# A Three-Helix Minibinder Against NusB

The target is the transcription antitermination factor NusB from Nocardiopsaceae, a protein that takes part in controlling transcription. The binder is a single chain of 64 residues. Every structure and binding outcome described here comes from computer prediction; none has been measured.

Target sequence: MASSRRKARIRAVEVLYEAEARDTSVAEVLERRRQQPEPPINEFTRRLAAHIDENRDRVDAVIAEYAVGWTLERMPIVDRNVLRMGVYELLWDDDIPDGVAVAEAVAVVRELSSNEAPTFVNGLLSRILEQKSSLAN

Starting design: SELRRRFFRKAEELLKKGPTEEDVGDFMVELAAEIVEEFGSAGLLKYNPLLEEVHKMLKERLRQ

Backbone model:
């Protein structure tokens, strides 16, 4: 069953997707959603989406390095935004255990995308995890 | 559906131009922009399967 944190991560990915589709910042998407007659985005979702966007360049650089034979442009829009979340949590969120960051990204992409996506996301994030001590140094 | 036919028609027109992988990526973002314009935020996850279907077709045609 999906936890409240799982649902909040799905909402963060949705915010990132919308920001790409509108060609705008996550901050502007979050403001647009605050003004809509929908349930408010919780603080965990807001912080996660904002932090991923603030670190977009270095997150994308890591994805590009470890996505052998793939470019960000070849990835479905949902898939690359789940990877952005997974890379951010794995490398730059000290409050999230590494195994949780990987498992949550895989679970989110399993819910939102194709049958092939979980294997791809797990493979890439596991490779990054193996190199994390080097990346942190 | 009308949206499905429209998106695949646009994809076929793109293929006639000899697109790169980057051109396909940009095109997919443009389709997502059309969805958000017509259907709002809720449309993106709703129509994501259609977008992935179009993207898969384009990637397969580039290999040929």
């Amino acid at each position: 069953m999906a936890s409240s944190r799982r649902k909040a991560r799905i909402r963060a990915v949705e915010v990132l997707y919308e920001a790409e589709a509108r060609d705008t910042s996550v901050a502007e998407v979050l403001e647009r959603r605050r003004q809509q007659p929908e349930p408010p985005i919780n603080e965990f979702t807001r912080r996660l989406a904002a932090h991923i966007d603030e670190n977009r360049d270095r997150v994308d650089a890591v994805i590009a390095e470890y996505a052998v034979g793939w470019t960000l442009e070849r990835m479905p829009i949902v898939d690359r935004n789940v990877l952005r979340m997974g890379v951010y949590e794995l490398l730059w969120d000290d409050d999230i255990p590494d195994g949780v960051a990987v498992a949550e990204a895989v679970a989110v992409v399993r819910e939102l995308s194709s049958n092939e996506a979980p294997t791809f996301v797990n493979g890439l994030l596991s490779r990054i995890l193996e190199q994390k001590s080097s990346l942190a140094n | 559906s009308e949206l499905r036919r429209r998106f695949f028609r646009k994809a076929e027109e793109l293929l006639k131009k000899g697109p790169t992988e980057e051109d396909v990526g940009d095109f997919m973002v443009e389709l997502a922009a059309e969805i958000v314009e017509e259907f709002g935020s809720a449309g993106l996850l709703k129509y994501n399967p259609l977008l992935e279907e179009v993207h898969k077709m384009l990637k397969e045609r580039l290999r040929q």

In the starting design, helices 2 and 3 of the binder face the target. Leu44 and Leu45, on helix 3, form the greasy centre: Leu44 lies against target Tyr17, Glu18 and Ala21, and Leu45 against target Glu14, Tyr17 and Leu112. Nearby, Ser41 hydrogen-bonds to target Glu18 and Asn48 to target Tyr17. Further along helix 3, Glu52 meets target Pro76 and Ser113, while His55 and Lys59 hydrogen-bond to the target backbone at Glu73 and Arg74. Helix 2 adds a salt bridge from Glu21 to target Arg74, and contacts from Ala32 to target Ala21 and from Val36 to target Arg22.

1. The first candidate carries lysine in place of Gly25 and glycine in place of Ala33, both on helix 2. These substitutions are predicted to render the binder far less potent than the starting design, which remains the current lead. Gly25 sits only at the edge of target Glu73, and Ala33 at the edge of target Ala21. The variant cannot be placed with confidence, so its new contacts are unknown. Glycine loosens helices, which may contribute, but the pair cannot be separated.

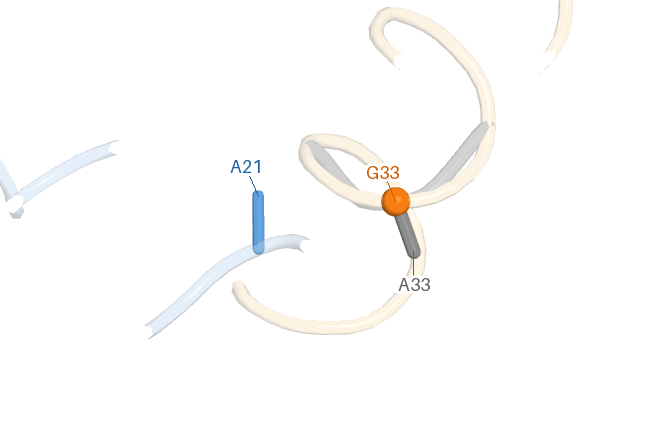
Glycine (orange) in place of the binder's Ala33 (gray), near target Ala21 (blue), with the variant laid onto the earlier pose. Here and below, any dashes link polar atoms that lie close in one sampled model; the text follows the consensus of the predictions, so the two can differ.

2. The second candidate enlarges two neighbours on helix 2, with valine in place of Ala32 and phenylalanine in place of Ala33. With both made, binding is likely to be much poorer, and the current lead is kept. Ala32 rests directly on target Ala21, and Ala33 lies just beside it. The model gives no dependable position for the new side chains. A plausible inference is crowding, since small residues meet here on both sides.

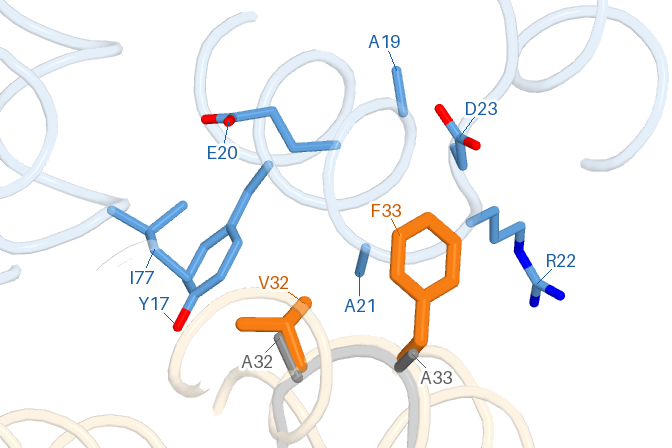
Valine in place of Ala32 and phenylalanine in place of Ala33, laid onto the earlier pose near target Tyr17, Ala21 and Ile77.

3. Here leucine replaces Ala32, serine replaces Ala33 and, on helix 3, glutamate replaces Ser41. The predicted change in binding is a large decrease, so the lead does not change. Ser41 hydrogen-bonds to target Glu18 in the lead, and Ala32 covers target Ala21. What the variant does instead is unresolved. Glutamate would bring a negative charge towards the negative Glu18, a likely source of repulsion, though the helix 2 substitutions may matter as much.

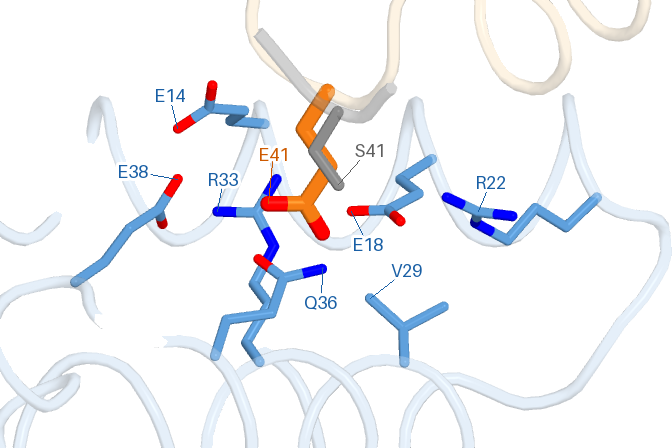
Glutamate in place of Ser41, laid onto the earlier pose near target Glu18, Arg22, Arg33 and Glu38.

4. Two substitutions on helix 3 come next: glutamate in place of Asn48 and methionine in place of Glu52. The complex is expected to be far less stable, and neither is carried forward. Asn48 hydrogen-bonds to target Tyr17 and also touches target Val78; Glu52 hydrogen-bonds to target Ser113 and leans on target Pro76, despite lying near the like-charged Asp79. No reliable arrangement of the variant emerges. Methionine cannot replace the carboxylate's hydrogen bond, which may be part of the cost.

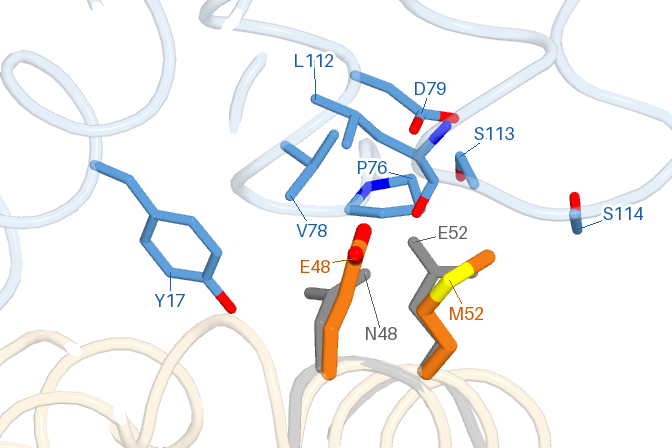
Glutamate in place of Asn48 and methionine in place of Glu52, laid onto the earlier pose near target Tyr17, Pro76, Val78 and Ser113.

5. This candidate has leucine in place of Glu21, alanine in place of Val36 and methionine in place of Leu44. Set against the current lead, the variant is predicted to bind much more weakly, and the lead stands. Glu21 pairs with target Arg74, Val36 covers target Arg22, and Leu44 fills the space by target Tyr17, Glu18 and Ala21. The variant's own contacts remain uncertain. Leucine has no charge with which to answer Arg74, a probable loss, but three changes at once hide their separate shares.

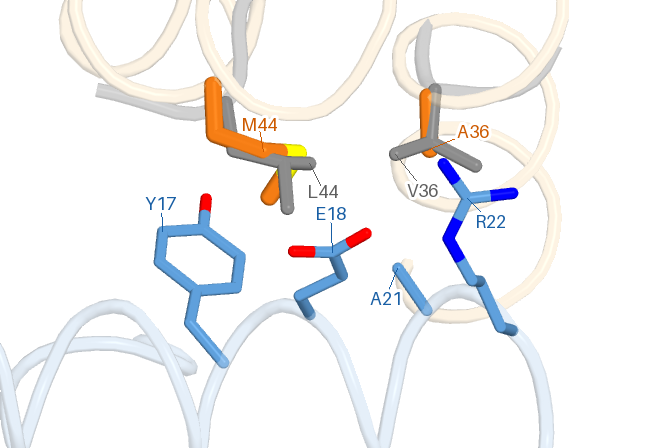
Methionine in place of Leu44 and alanine in place of Val36, laid onto the earlier pose near target Tyr17, Glu18, Ala21 and Arg22.

6. Both central leucines change next, with glycine in place of Leu44 and asparagine in place of Leu45. The pair is likely to be strongly detrimental to binding, and the lead is retained. Leu44 and Leu45 together cover target Tyr17, with Leu45 also reaching target Leu112. The prediction does not settle on a pose for the variant. The likely reason is lost greasy surface: glycine has no side chain to offer, and asparagine is polar.

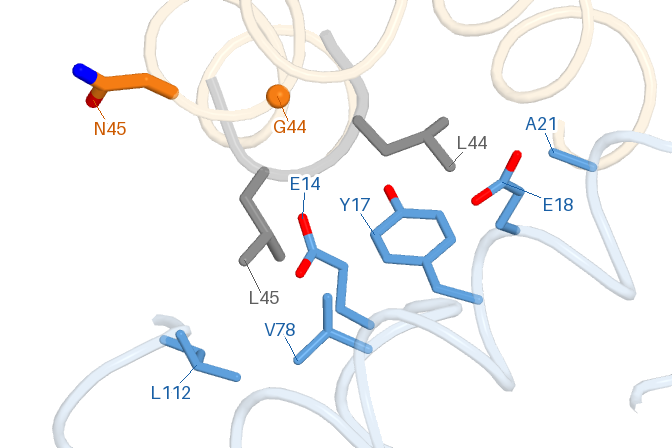
Asparagine in place of Leu45 and glycine in place of Leu44, laid onto the earlier pose near target Glu14, Tyr17, Ala21 and Leu112.

7. The seventh candidate has asparagine in place of Ser41 and phenylalanine in place of Leu45. It is predicted to be far less potent than the lead, which passes on unchanged. In the lead, Ser41 hydrogen-bonds to target Glu18 and Leu45 sits against target Glu14, Tyr17 and Leu112. The new interface is too uncertain to read. Phenylalanine is still greasy, so polarity is not the trouble at position 45; its larger, rigid ring may fit poorly.

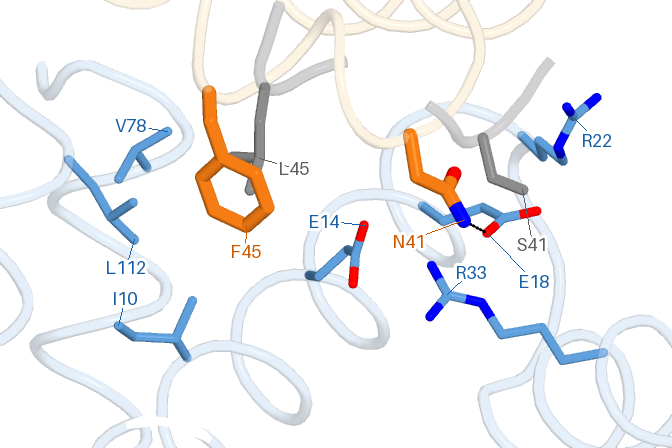
Phenylalanine in place of Leu45 and asparagine in place of Ser41, near target Glu14, Glu18, Arg33 and Leu112.

8. Isoleucine in place of Ser41, glycine in place of Leu45 and arginine in place of Glu52 arrive together. If all three are made, binding is likely to be much poorer, and the lead holds. Ser41 and Glu52 hydrogen-bond to target Glu18 and Ser113, while Leu45 supplies central greasy contact. No trustworthy pose shows what replaces them. Arginine might have been expected to suit the nearby target Asp79; losing the Leu45 side chain is one plausible reason that any such gain does not show.

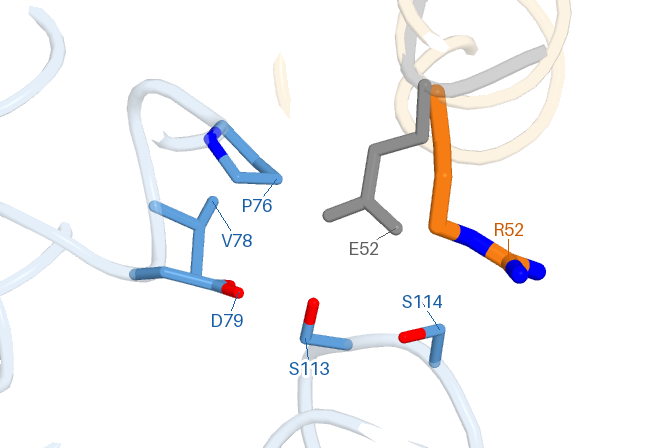
Arginine in place of Glu52, laid onto the earlier pose near target Pro76, Val78, Asp79 and Ser113.

9. This candidate combines arginine in place of Met28, asparagine in place of Ser41 and valine in place of Asn48. The predicted change in binding is again a large decrease, leaving the lead as it was. Met28, on helix 2, only grazes target Ile77, whereas Ser41 and Asn48 hydrogen-bond to target Glu18 and Tyr17. The variant's placement is doubtful. Valine cannot hydrogen-bond through its side chain, so the link to Tyr17 is probably lost.

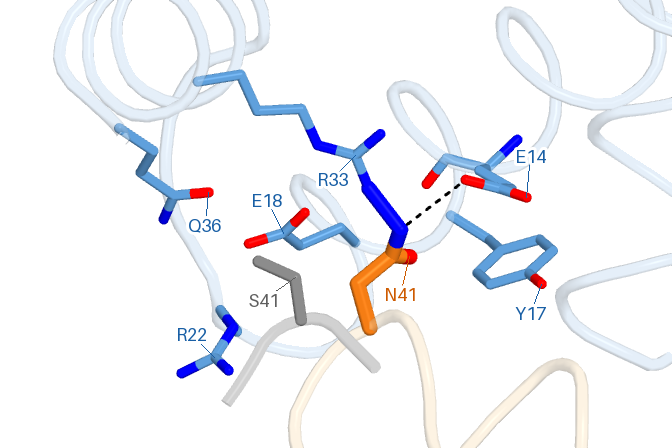
Asparagine in place of Ser41, near target Glu18, Arg22, Arg33 and Gln36.

10. Alanine in place of Val29, lysine in place of Leu44 and glutamate in place of Asn48 make up the tenth candidate. The complex is expected to be much less stable than the lead, and all three are dropped. Val29 lightly touches target Glu20, Ile77 and Arg80; Leu44 and Asn48 both meet target Tyr17. The model leaves the replacement contacts open. Lysine could in principle pair with target Glu18, but it puts a charge where a greasy side chain sat, which may outweigh that.

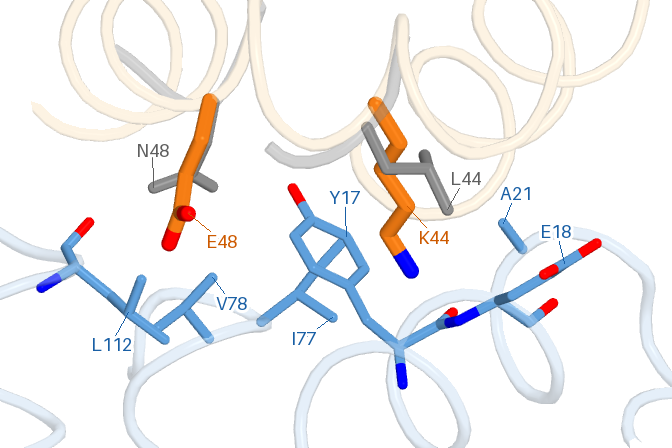
Lysine in place of Leu44 and glutamate in place of Asn48, laid onto the earlier pose near target Tyr17, Glu18, Ala21 and Val78.

11. Near the end of helix 3, arginine replaces Lys59 and leucine replaces Arg63. Against the current lead, this variant is predicted to bind more tightly, and it becomes the new lead. Lys59 already touches target Arg74 and hydrogen-bonds to its backbone. Arg59 keeps both contacts and also lies against target Trp70. Arginine's broad, flat end suits an aromatic surface, a likely source of the gain. Position 63 has no steady target contact before or after, so any contribution from Leu63 is unexplained.

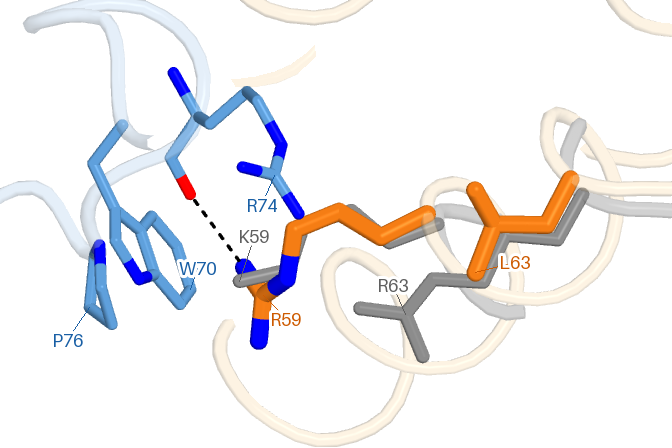
Arginine in place of Lys59 and leucine in place of Arg63, near target Trp70, Arg74 and Pro76.

12. On the new lead, alanine replaces Val29, glutamate replaces Val36 and serine replaces Arg59. Together they are likely to be highly detrimental to binding, and the lead keeps its own residues. Val29 makes light contacts, Val36 covers target Arg22, and Arg59 reaches target Trp70 and Arg74. The variant has no dependable pose. Serine is too short to span what arginine covers, a reasonable partial cause. Glutamate's charge might have favoured Arg22, yet no benefit appears in this combination.

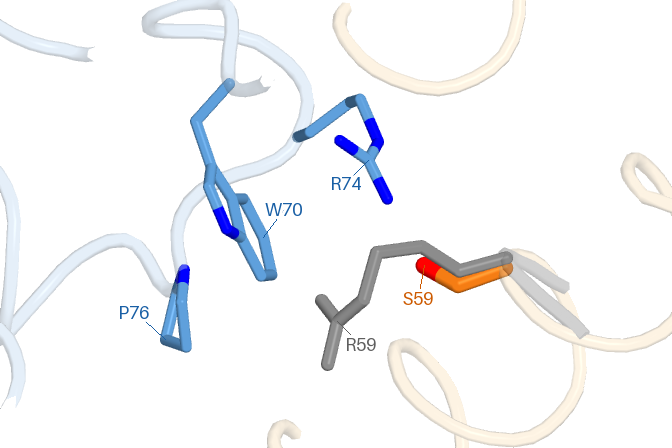
Serine in place of Arg59, laid onto the earlier pose near target Trp70, Arg74 and Pro76.

13. Alanine in place of Glu21 and phenylalanine in place of Glu52 form the next candidate. It is predicted to be far less potent than the lead, which is unchanged. This time the contacts can be compared. Glu21 has a salt bridge to target Arg74 and a hydrogen bond to target Thr71; Ala21 keeps only contact with Arg74. Phe52 loses Glu52's contacts with target Pro76 and Ser113 and merely brushes target Ser114. Contacts from Asn48 to target Val78 and Arg59 to target Trp70 also disappear. Removing two acidic side chains probably costs polar bonds that neither replacement can make.

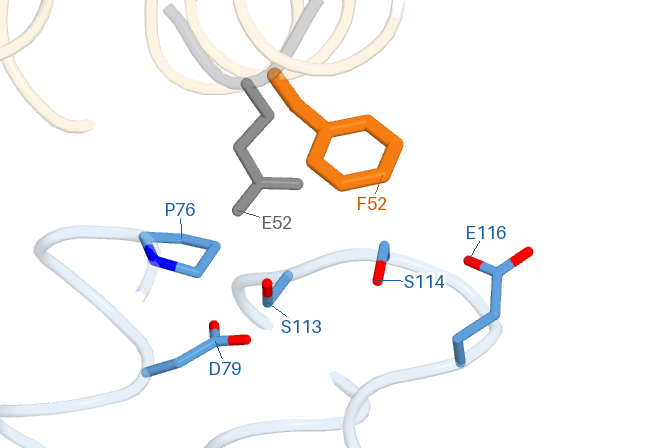
Phenylalanine in place of Glu52, near target Pro76, Asp79, Ser113 and Ser114.

14. Helix 2 now takes tyrosine in place of Glu21, glutamine in place of Ala32 and leucine in place of Ala33. With these made, binding is likely to be much poorer, and none is kept. Glu21 bonds to target Arg74 and Thr71, while the two alanines lie at or beside target Ala21. How the variant sits is unclear. Tyrosine lacks glutamate's negative charge, and both alanine replacements are bulkier; either could contribute.

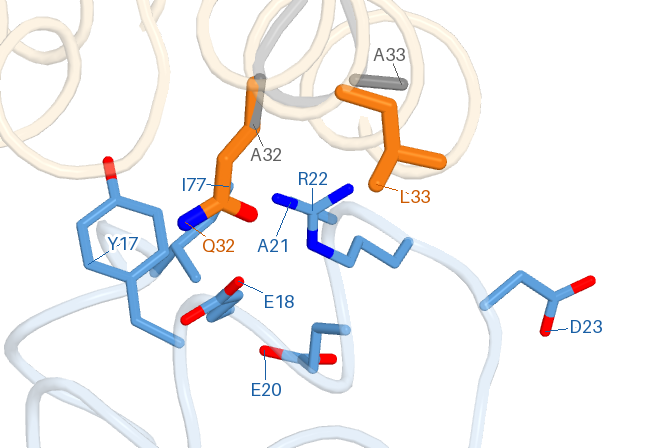
Glutamine in place of Ala32 and leucine in place of Ala33, laid onto the earlier pose near target Tyr17, Ala21, Arg22 and Ile77.

15. The fifteenth candidate has arginine in place of Val29, arginine in place of Ser41 and isoleucine in place of Leu51. The predicted change in binding is an increase, and all three enter the new lead. Arg29 forms salt bridges with target Glu20 and Glu73, where Val29 made only light contact. Arg41 gives up the hydrogen bond to target Glu18 but gains a salt bridge with target Glu38 and a hydrogen bond to target Gln36. Each arginine also lies near a like charge, target Arg80 and Arg33 respectively, and Glu52 loses its contacts with target Ser113. The new charge pairs plausibly outweigh these costs. Position 51 grazes target Tyr17 either way.

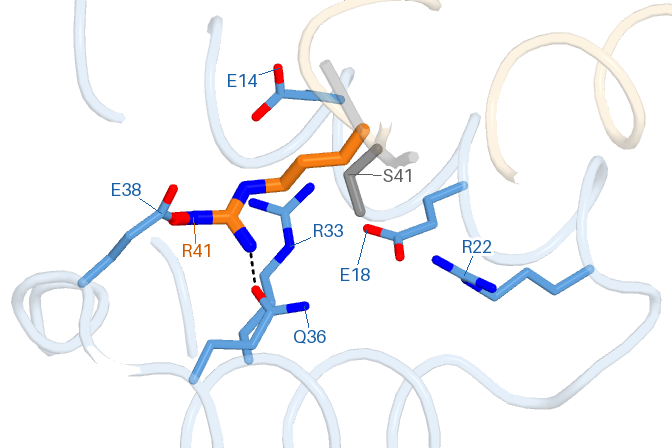
Arginine in place of Ser41, near target Glu18, Arg33, Gln36 and Glu38.

16. Aspartate in place of Ala33, leucine in place of Ile51 and lysine in place of Arg59 are tested on this lead. The complex is expected to be far less stable, so the lead stays. The last two restore residues of the starting design. Arg59 touches target Trp70 and Arg74, while positions 33 and 51 make only marginal contact. No firm pose is available. Since Lys59 and Leu51 were tolerated earlier, Asp33 is a natural suspect, but the contacts do not prove it.

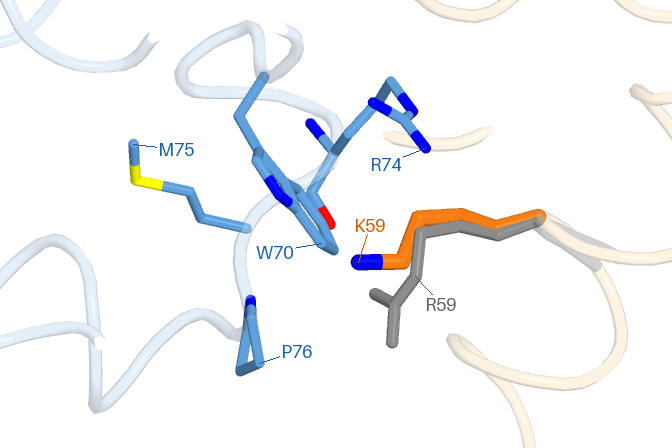
Lysine in place of Arg59, laid onto the earlier pose near target Trp70, Arg74, Met75 and Pro76.

17. The last candidate has asparagine in place of Arg41 and serine in place of His55. Against the current lead, it is predicted to bind much more weakly, and neither substitution is adopted. Arg41 holds the salt bridge to target Glu38 and the hydrogen bond to target Gln36; His55 now only skims target Glu73, Arg74, Met75 and Pro76. The replacement contacts cannot be read with confidence. Asparagine is uncharged and cannot keep the salt bridge, which probably matters.

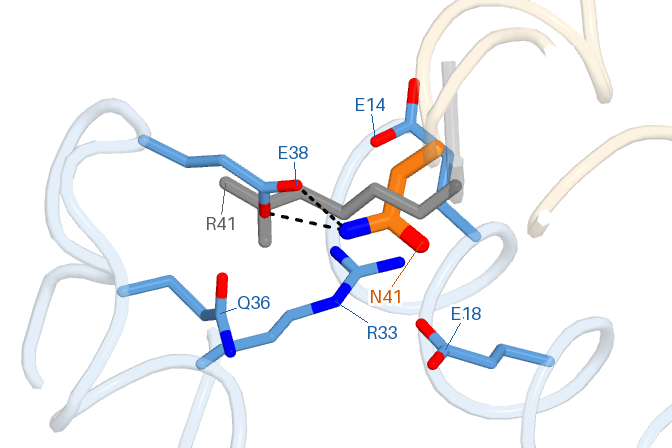
Asparagine in place of Arg41, near target Glu18, Arg33, Gln36 and Glu38.

The overall best is therefore the fifteenth candidate, predicted to bind better than the starting design. It carries Arg29, Arg41, Ile51, Arg59 and Leu63.

Final design: SELRRRFFRKAEELLKKGPTEEDVGDFMRELAAEIVEEFGRAGLLKYNPLIEEVHKMLRERLLQ

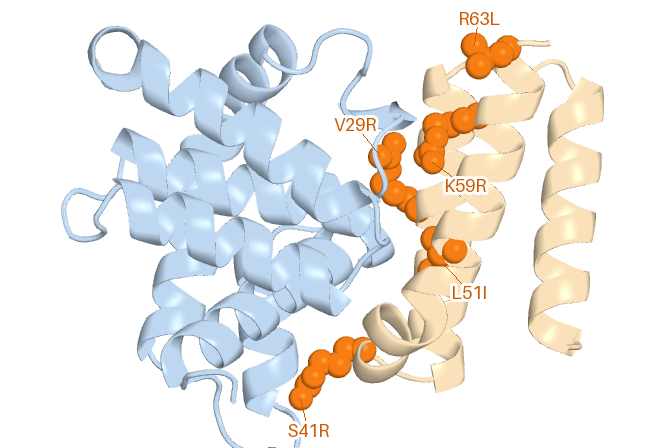
The whole final complex, with the target pale blue, the binder pale orange, and side chains that differ from the start shown as orange spheres.

What this target wants from a binder, as far as the predictions go, is a compact greasy centre ringed by well-matched charges. Leucine is favoured at positions 44 and 45, against target Tyr17, Ala21 and Leu112; no polar, larger or missing side chain tried there does well, though each came with other changes. Alanine is favoured at 32 and 33, beside target Ala21, and every replacement tried, including glycine at 33, belongs to a much poorer candidate.

Around that centre, the predictions favour glutamate at 21 to meet target Arg74, and arginine at 29, 41 and 59 to reach target Glu20 and Glu73, Glu38, and Trp70 respectively. Asparagine at 48 suits target Tyr17, and valine at 36 suits target Arg22. Glutamate at 52 also seems worth keeping: in the final design it hydrogen-bonds to the backbone of target Ile77, even without its earlier link to Ser113.

The things to avoid are bulk beside Ala21, polar groups or gaps in the leucine centre, and the loss of charge opposite Arg74 or Glu38. Because nearly every substitution was tried in company, these are preferences to test one at a time, not settled rules.